# Substitutions in a minibinder against a phosphotyrosine protein phosphatase I domain-containing protein

Target, from Thermodesulfobacteriota (possibly a single domain): MFQKLRSDLVKELNPIRLLLVNANGFSLNGVGPSLNHRLNGNQIELLRDSGVECVAFSGAKSEEISSVAENLGIELHEAVSDIKPFYAKTKSELSLSDHEIAFICRDYTDLPIMKNITFTAVTPDAPLAVKSESYYAAYGIGSHAVREIASLILKSKRYPNGWSE

Starting binder: SDPDEEALEALEAYGRDPEGALADIRERIRRDPGLREALMRWLRDVVFAAAVIVELYGELGDEEGAQEAYRNAQRDLRVARAFLARLEAD

Here is the predicted structure of the unmutated complex.
């Protein structure tokens, strides 16, 4: 089954200045040698160099989630019980609007802010209700989804008219 | 109806039954010629995104979960490229 894709993908990704991530799906079981070797070309470092902040949040504290976030190099906010005030505060602190945010969604508790955000990416392991409200369906889960969306954002900024050639 | 959903349905139909899907979409294009350009533009975006994803997951190698994403992205890329090529030939 094909992943959910949308027209004007590059146009929707080009203005992104924040990659917001629901980290509840982070797992060490999916972490391979490439994440353990933070070499040149780390997508998260490249995003920050291009002016895109990366922020993750989780509902509970978990050493597994925090270890994956550390390996990715992404800022993690734990014990976020209500996403709406967290999102509002994050936007205010970074001086952003909704259309400057890409949100990687996984849980039905993400729904309250998904309606405000144009680029919502859902992971394959998300509930159907969350998938049906999303803009883009990622191929990967957890940390792979983070690297996937980061790569798309970077390409959209380097090739604003799509792939050259 | 939603043009993006129609395009996705057409791509999925092509993946299952290329000749049947082509016959159907060619009939629709005859009635609405603008649909051809819209569908081809949509397919170019699909090819772009899938190519980025194939490159990423190819680099991740044998990481758990990456192989399935790689296979799925490769399949989508192949089918989208084939469908686009068939429409361009018209």
């Amino acid at each position: 089954m094909f992943q959910k894709l949308r027209s004007d993908l590059v146009k929707e990704l080009n203005p992104i200045r924040l990659l917001l991530v629901n980290a509840n799906g982070f797992s060490l079981n999916g972490v391979g040698p490439s994440l353990n070797h933070r070499l040149n070309g780390n997508q998260i470092e490249l995003l920050r160099d291009s002016g895109v902040e990366c922020v993750a949040f989780s509902g509970a504290k978990s050493e597994e989630i925090s270890s994956v976030a550390e390996n990715l190099g992404i800022e993690l906010h734990e014990a976020v019980s209500d996403i709406k005030p967290f999102y509002a505060k994050t936007k205010s602190e970074l001086s952003l609007s909704d259309h400057e945010i890409a949100f990687i969604c996984r849980d039905y508790t993400d729904l309250p802010i998904m309606k405000n955000i144009t680029f919502t990416a859902v992971t394959p392991d998300a509930p159907l209700a969350v998938k049906s409200e999303s803009y883009y369906a990622a191929y990967g889960i957890g940390s792979h989804a983070v690297r996937e969306i980061a790569s798309l954002i970077l390409k959209s900024k380097r090739y604003p008219n799509g792939w050259s050639e | 109806s939603d043009p993006d959903e129609e395009a996705l349905e057409a791509l999925e139909a092509y993946g299952r039954d290329p000749e049947g899907a082509l016959a159907d979409i060619r009939e629709r294009i005859r009635r609405d010629p603008g649909l051809r350009e819209a569908l081809m533009r949509w397919l170019r975006d699909v090819v772009f995104a899938a190519a980025v994803i194939v490159e990423l997951y190819g680099e991740l190698g044998d990481e758990e979960g990456a192989q399935e994403a790689y296979r799925n992205a490769q399949r989508d890329l192949r089918v989208a490229r084939a469908f686009l090529a068939r429409l361009e030939a018209d």

All structures and binding effects described here are model predictions, and experiments might show something different.

## E12R

The first candidate carried E12R in binder helix 1, where Glu12 lay against target Phe2. Predicted binding was essentially unchanged, and the starting design remained the parent, the best design so far. Arg12 also rested on Phe2, suggesting that the contact depended on the side chain's carbon stem more than its charge.

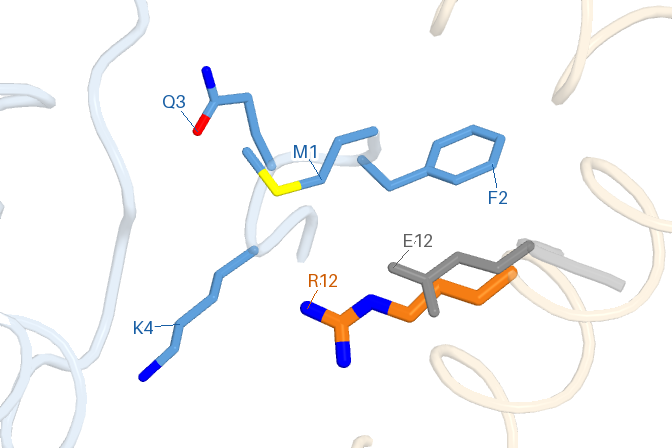
E12R near target Met1, Phe2, Gln3 and Lys4, with the old side chain gray, the new one orange and target residues blue. These views use one predicted model apiece and draw its polar contacts as dashes; the description keeps to bonds found in a majority of the models.

## R41K

R41K altered helix 3, where binder Arg41 formed a salt bridge with target Asp8. The predicted effect was neutral, and the parent was retained. Lys41 only grazed Asp8, so the bridge was probably dispensable, although a new one between binder Glu63 and target Arg147 may have compensated.

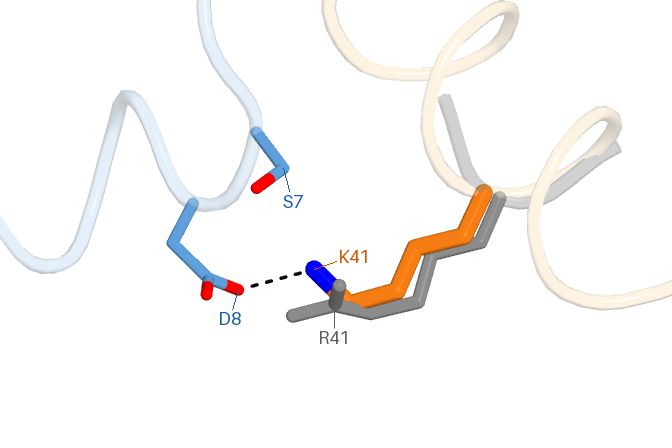
R41K beside target Ser7 and Asp8.

## E12Q

E12Q removed the charge from binder Glu12, the neighbor of target Phe2. This candidate was predicted to bind about as well as the parent and was not adopted. Gln12 preserved the contact, again implying that charge mattered little here.

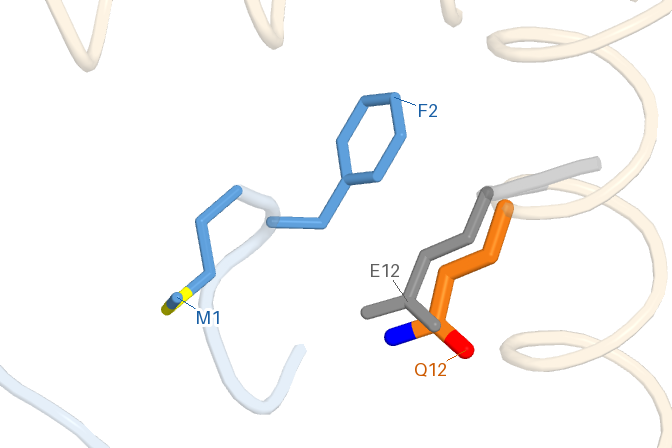
E12Q with target Met1 and Phe2.

## D76A

In helix 4, D76A truncated binder Asp76, which touched target Phe2 and Tyr139 and hydrogen-bonded to the latter. The result was a large predicted loss, and the substitution was discarded. The candidate could not be placed reliably on the target. Alanine cannot make the side-chain hydrogen bond, which may have anchored this helix.

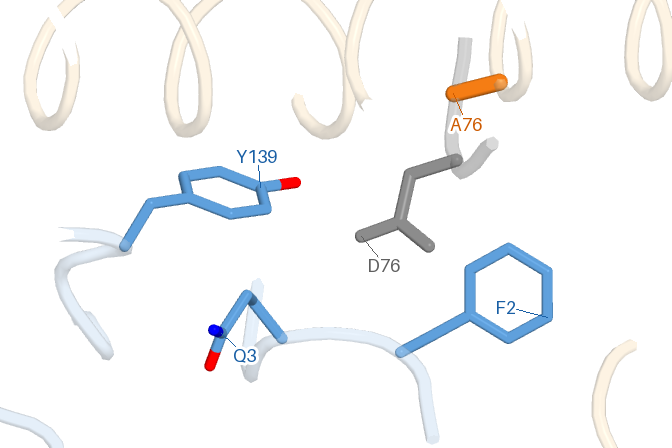
D76A superimposed on the parent's pose, near target Phe2, Gln3 and Tyr139.

## A73D

A73D placed a carboxylate in helix 4 where binder Ala73 sat against target Tyr139. The candidate was a far poorer predicted binder and was dropped. No dependable pose emerged. A larger, charged group probably fitted badly against the ring, and might also have repelled binder Asp76 one turn away.

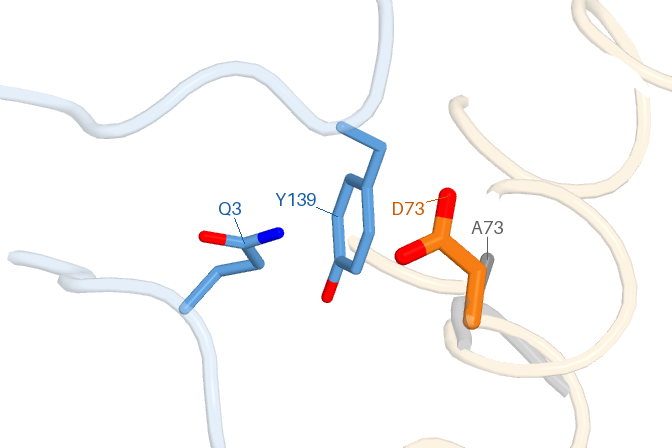
A73D overlaid on the parent's pose, with target Gln3 and Tyr139.

## D45E

D45E lengthened binder Asp45, a helix 3 residue hydrogen-bonded to the backbone of target Asp8. Predicted binding held steady, leaving the parent in place. Glu45 lost the bond and leaned on target Ser7, while binder Ala49 reached target Trp163. Such rearrangements may have offset the missing bond.

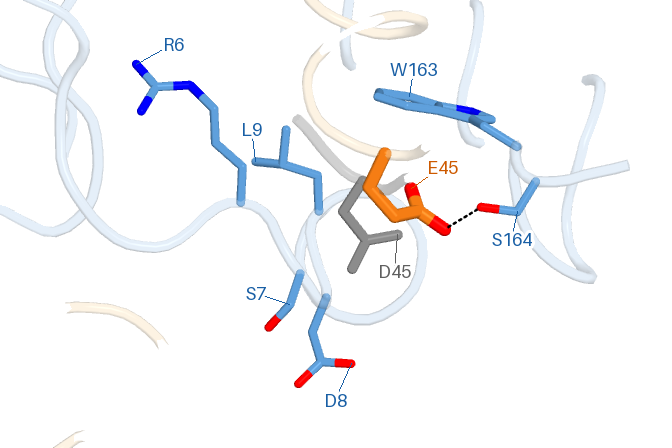
D45E among target Arg6, Ser7, Asp8, Leu9, Trp163 and Ser164.

## V52I

V52I enlarged binder Val52 in helix 3, which nestled against target Ser151, Leu152 and Lys155. The substitution was expected neither to help nor to hurt, and was not kept. Ile52 retained Leu152 and Lys155 but left Ser151. The patch apparently accepted a slightly larger hydrophobic group without rewarding it.

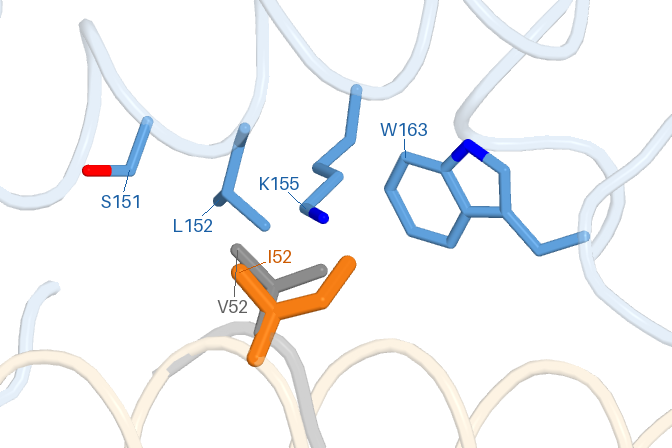
V52I facing target Ser151, Leu152, Lys155 and Trp163.

## D76Y

D76Y put an aromatic ring in place of binder Asp76, which contacted target Phe2 and hydrogen-bonded to Tyr139. It was predicted to bind much worse and was rejected. As with alanine, the binding pose was uncertain. Since both smaller and larger replacements fared badly, the site probably required aspartate's particular reach and hydrogen bonding.

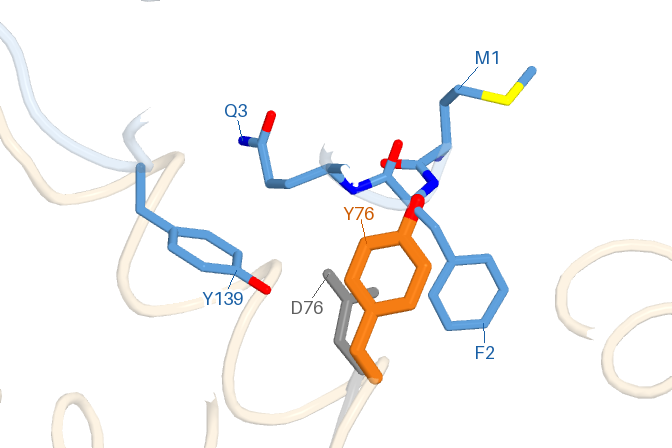
D76Y laid onto the parent's pose, near target Met1, Phe2, Gln3 and Tyr139.

## F48I

F48I replaced the helix 3 ring of binder Phe48, which lay on target Lys155 and Trp163. The candidate matched the parent in predicted binding and did not displace it. Ile48 kept Trp163 and exchanged Lys155 for target Ser164, suggesting that an aromatic side chain was not essential.

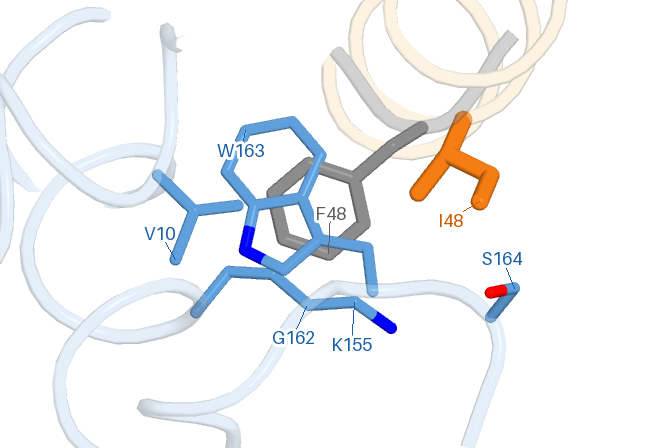
F48I with target Val10, Lys155, Gly162, Trp163 and Ser164.

## E63T

E63T shortened binder Glu63, a loop residue hydrogen-bonded to target Ser34 and His144. The predicted effect was negative, so the parent stood. Thr63 still bonded to His144, and binder Asp62 took over Ser34. Threonine, however, lacked the length and charge to pair with target Arg147, as glutamate had in several candidates, which may explain the loss.

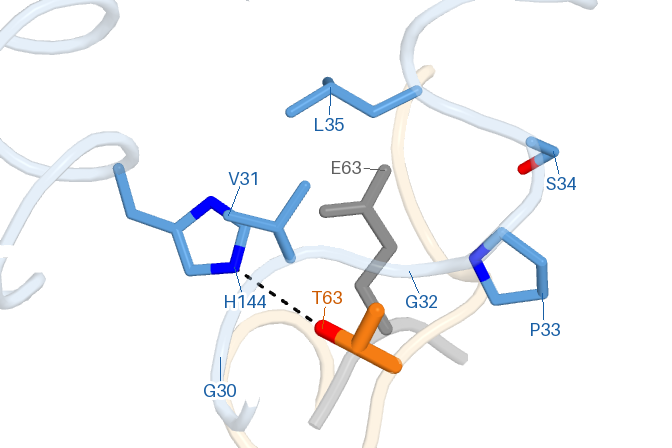
E63T beside target His144 and the stretch from Gly30 to Leu35.

## L56G

L56G removed the side chain of binder Leu56, which rested on target Arg147 and Glu148 from helix 3. There was no clear predicted gain or loss, and the parent was kept. Gly56 made no stable contact, and the binder shifted. Its Tyr57 lost hydrogen bonds to target Gly140 and Glu148, while its Asp45 and Phe48 gained target Leu9 and Leu152, respectively, perhaps balancing the cost.

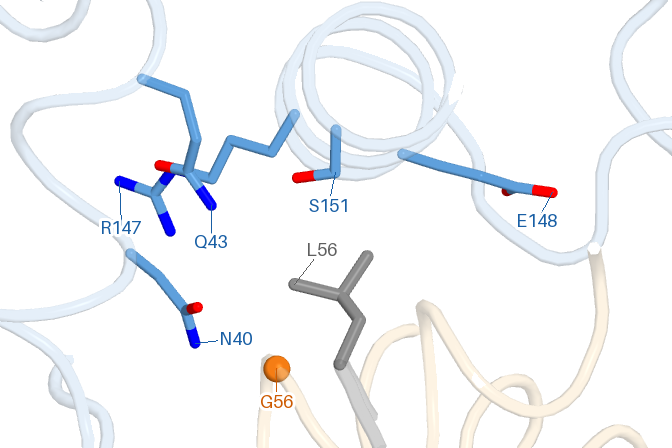
L56G near target Asn40, Gln43, Arg147, Glu148 and Ser151.

## E12L

E12L made binder position 12 hydrophobic where glutamate had touched target Phe2. The predicted effect was negligible, and the substitution was set aside. Leu12 met the same ring, as arginine and glutamine had, so any moderately long side chain seemed adequate.

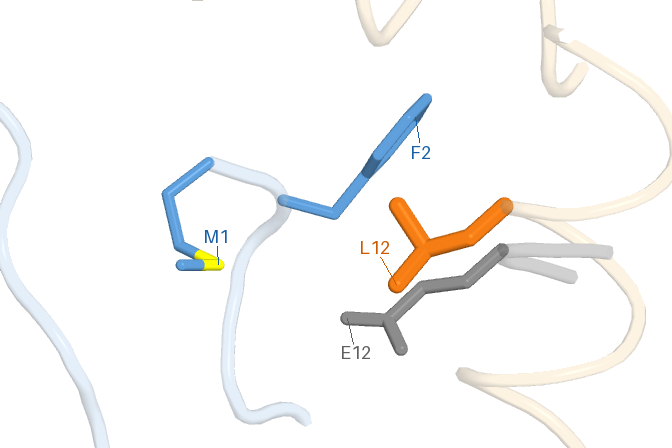
E12L next to target Met1 and Phe2.

## V52L

V52L moved the branch point of binder Val52 outward, at its contact with target Ser151, Leu152 and Lys155. The candidate was a comparable predicted binder, so the parent was unchanged. Like isoleucine, Leu52 held Leu152 and Lys155 but not Ser151. Exact aliphatic shape appeared unimportant here.

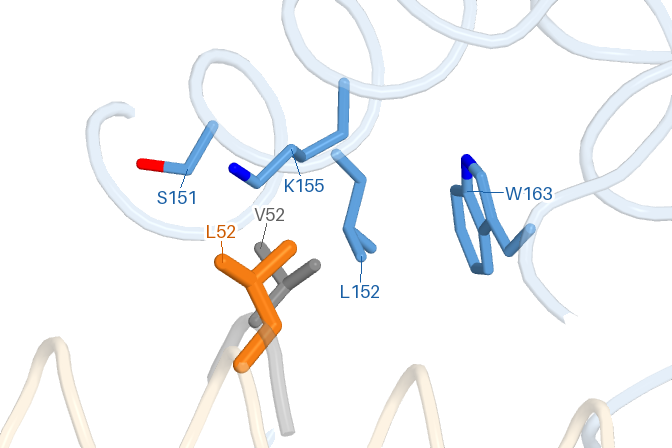
V52L against target Ser151, Leu152, Lys155 and Trp163.

## E64V

E64V changed binder Glu64, which touched target Gly30 from the start of helix 4. Predicted binding stayed level, and the substitution was not carried forward. Val64 contacted target Asn29 instead, apparently trading one light loop contact for another.

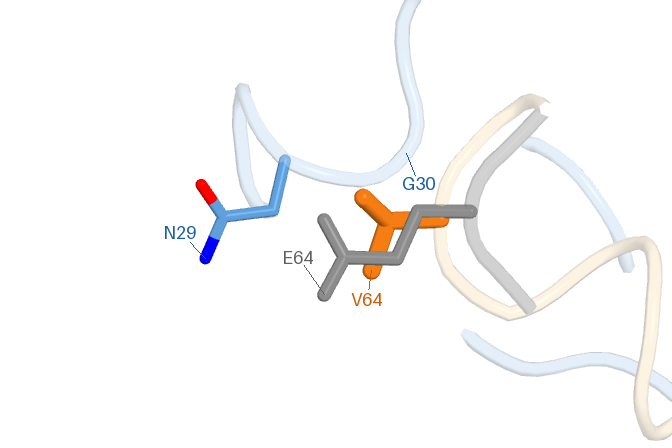
E64V alongside target Asn29 and Gly30.

## W42Y

W42Y exchanged one aromatic residue for another in helix 3, where binder Trp42 covered target Leu5 and Ser7. The candidate was predicted to bind better and became the parent. Tyr42 stayed against Leu5 and added a hydrogen bond to its backbone. Binder Asp45 also engaged target Leu9 through packing and a backbone hydrogen bond, although binder Tyr57 lost its bond to target Gly140. The smaller, hydroxyl-bearing ring probably suited the exposed backbone of the target's N-terminal segment.

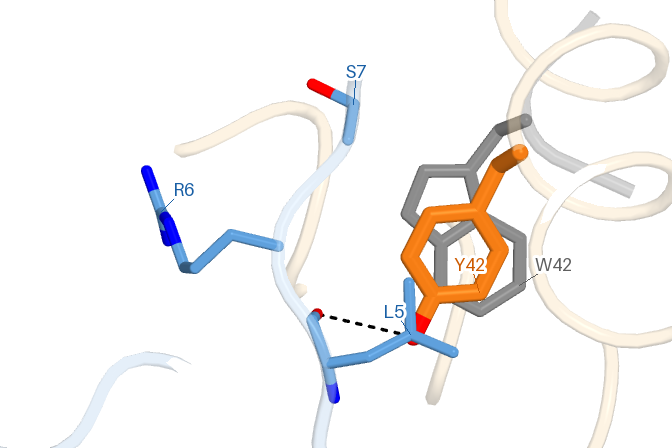
W42Y with target Leu5, Arg6 and Ser7.

## R75L

R75L was made in helix 4 of the W42Y parent, where binder Arg75 lay against target Met1 and hydrogen-bonded to its backbone. The substitution was expected to hurt binding and was abandoned. Leu75 had no persistent target contact, probably because it was shorter and lacked a side-chain hydrogen-bond donor.

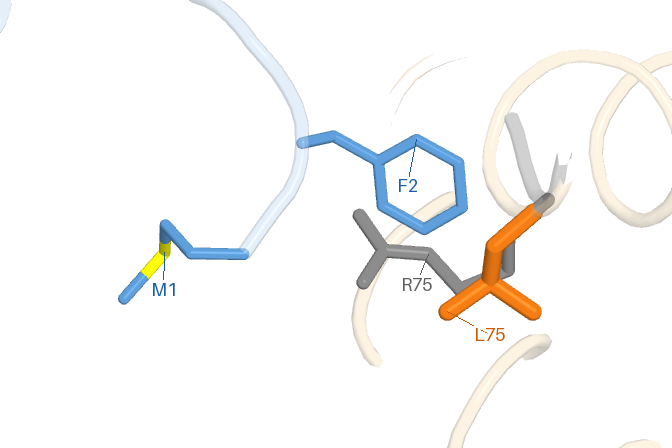
R75L near target Met1 and Phe2.

## F48R

F48R introduced a positive charge at binder Phe48, which in the current parent touched target Val10, Lys155, Ser156, Gly162 and Trp163. This brought a predicted gain, and the candidate, now W42Y+F48R, became the parent. Arg48 lay along Val10 and Trp163 and formed hydrogen bonds with Trp163, including to its backbone. Binder Ala51 moved from Trp163 to target Glu165, and binder Glu55 lost a salt bridge with Lys155. Isoleucine had been neutral in the earlier parent, so the advantage probably came from adding polar bonds to nonpolar packing.

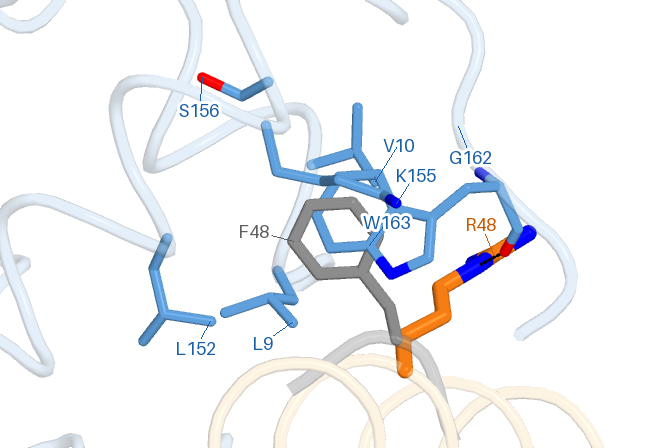
F48R among target Leu9, Val10, Leu152, Lys155, Ser156, Gly162 and Trp163.

## E64L

E64L replaced binder Glu64, which by then only brushed target Asn29. The predicted effect was strongly negative, and the parent was retained. Leu64 made faint contacts with target Asn29, Gly30, Val31 and His144. Farther away, binder Asp45 lost target Leu9, and binder Ala51 lost target Glu165. The local contacts did not explain so large a loss, particularly as valine had been tolerated in the earlier parent.

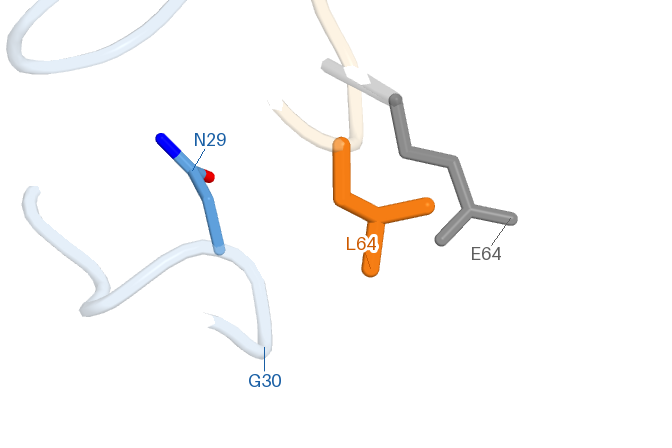
E64L beside target Asn29 and Gly30.

## The final design

The best design, W42Y+F48R, was a far better predicted binder than the start, with a confidently modelled interface.

Final sequence: SDPDEEALEALEAYGRDPEGALADIRERIRRDPGLREALMRYLRDVVRAAAVIVELYGELGDEEGAQEAYRNAQRDLRVARAFLARLEAD

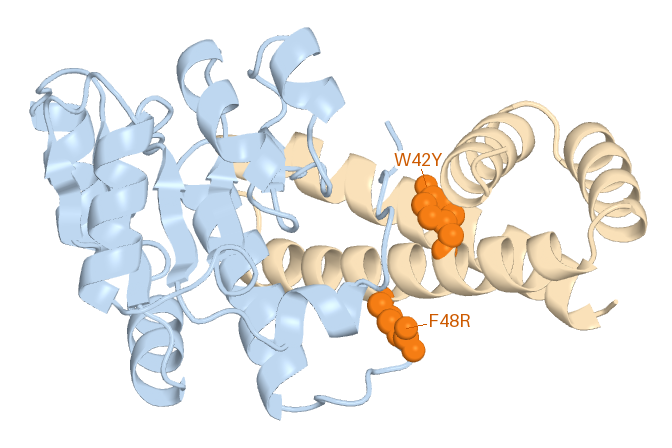
The final complex, with the target pale blue, the binder pale orange and the side chains that differ from the start as orange spheres.

## What the predictions favor

The predictions favor a close fit around target Tyr139, with a small alanine at binder position 73 and a hydrogen-bonding aspartate at 76. Aspartate at 73 and alanine or tyrosine at 76 should be avoided, as each caused a large predicted loss.

Along the target's terminal segments, they favor side chains that both pack and hydrogen-bond to backbone. Binder Tyr42 served this role at the N-terminus, where it finally lay on Leu5 and bonded to Gln3, and binder Arg48 did so at Trp163. Arginine was also preferred to leucine at binder position 75, near target Met1, and glutamate to threonine at 63, near target His144 and Arg147.

The target helix from His144 to Lys155 was covered by binder Val52, Ile53, Leu56 and Tyr57. Position 52 accepted valine, isoleucine or leucine, and 56 tolerated glycine with a shifted pose, while 53 and 57 went untested. Binder position 12 accepted charged, polar and nonpolar side chains, and 41 and 45 allowed conservative substitutions. Leucine at 64 is best avoided in the final design, although the reason remained unclear.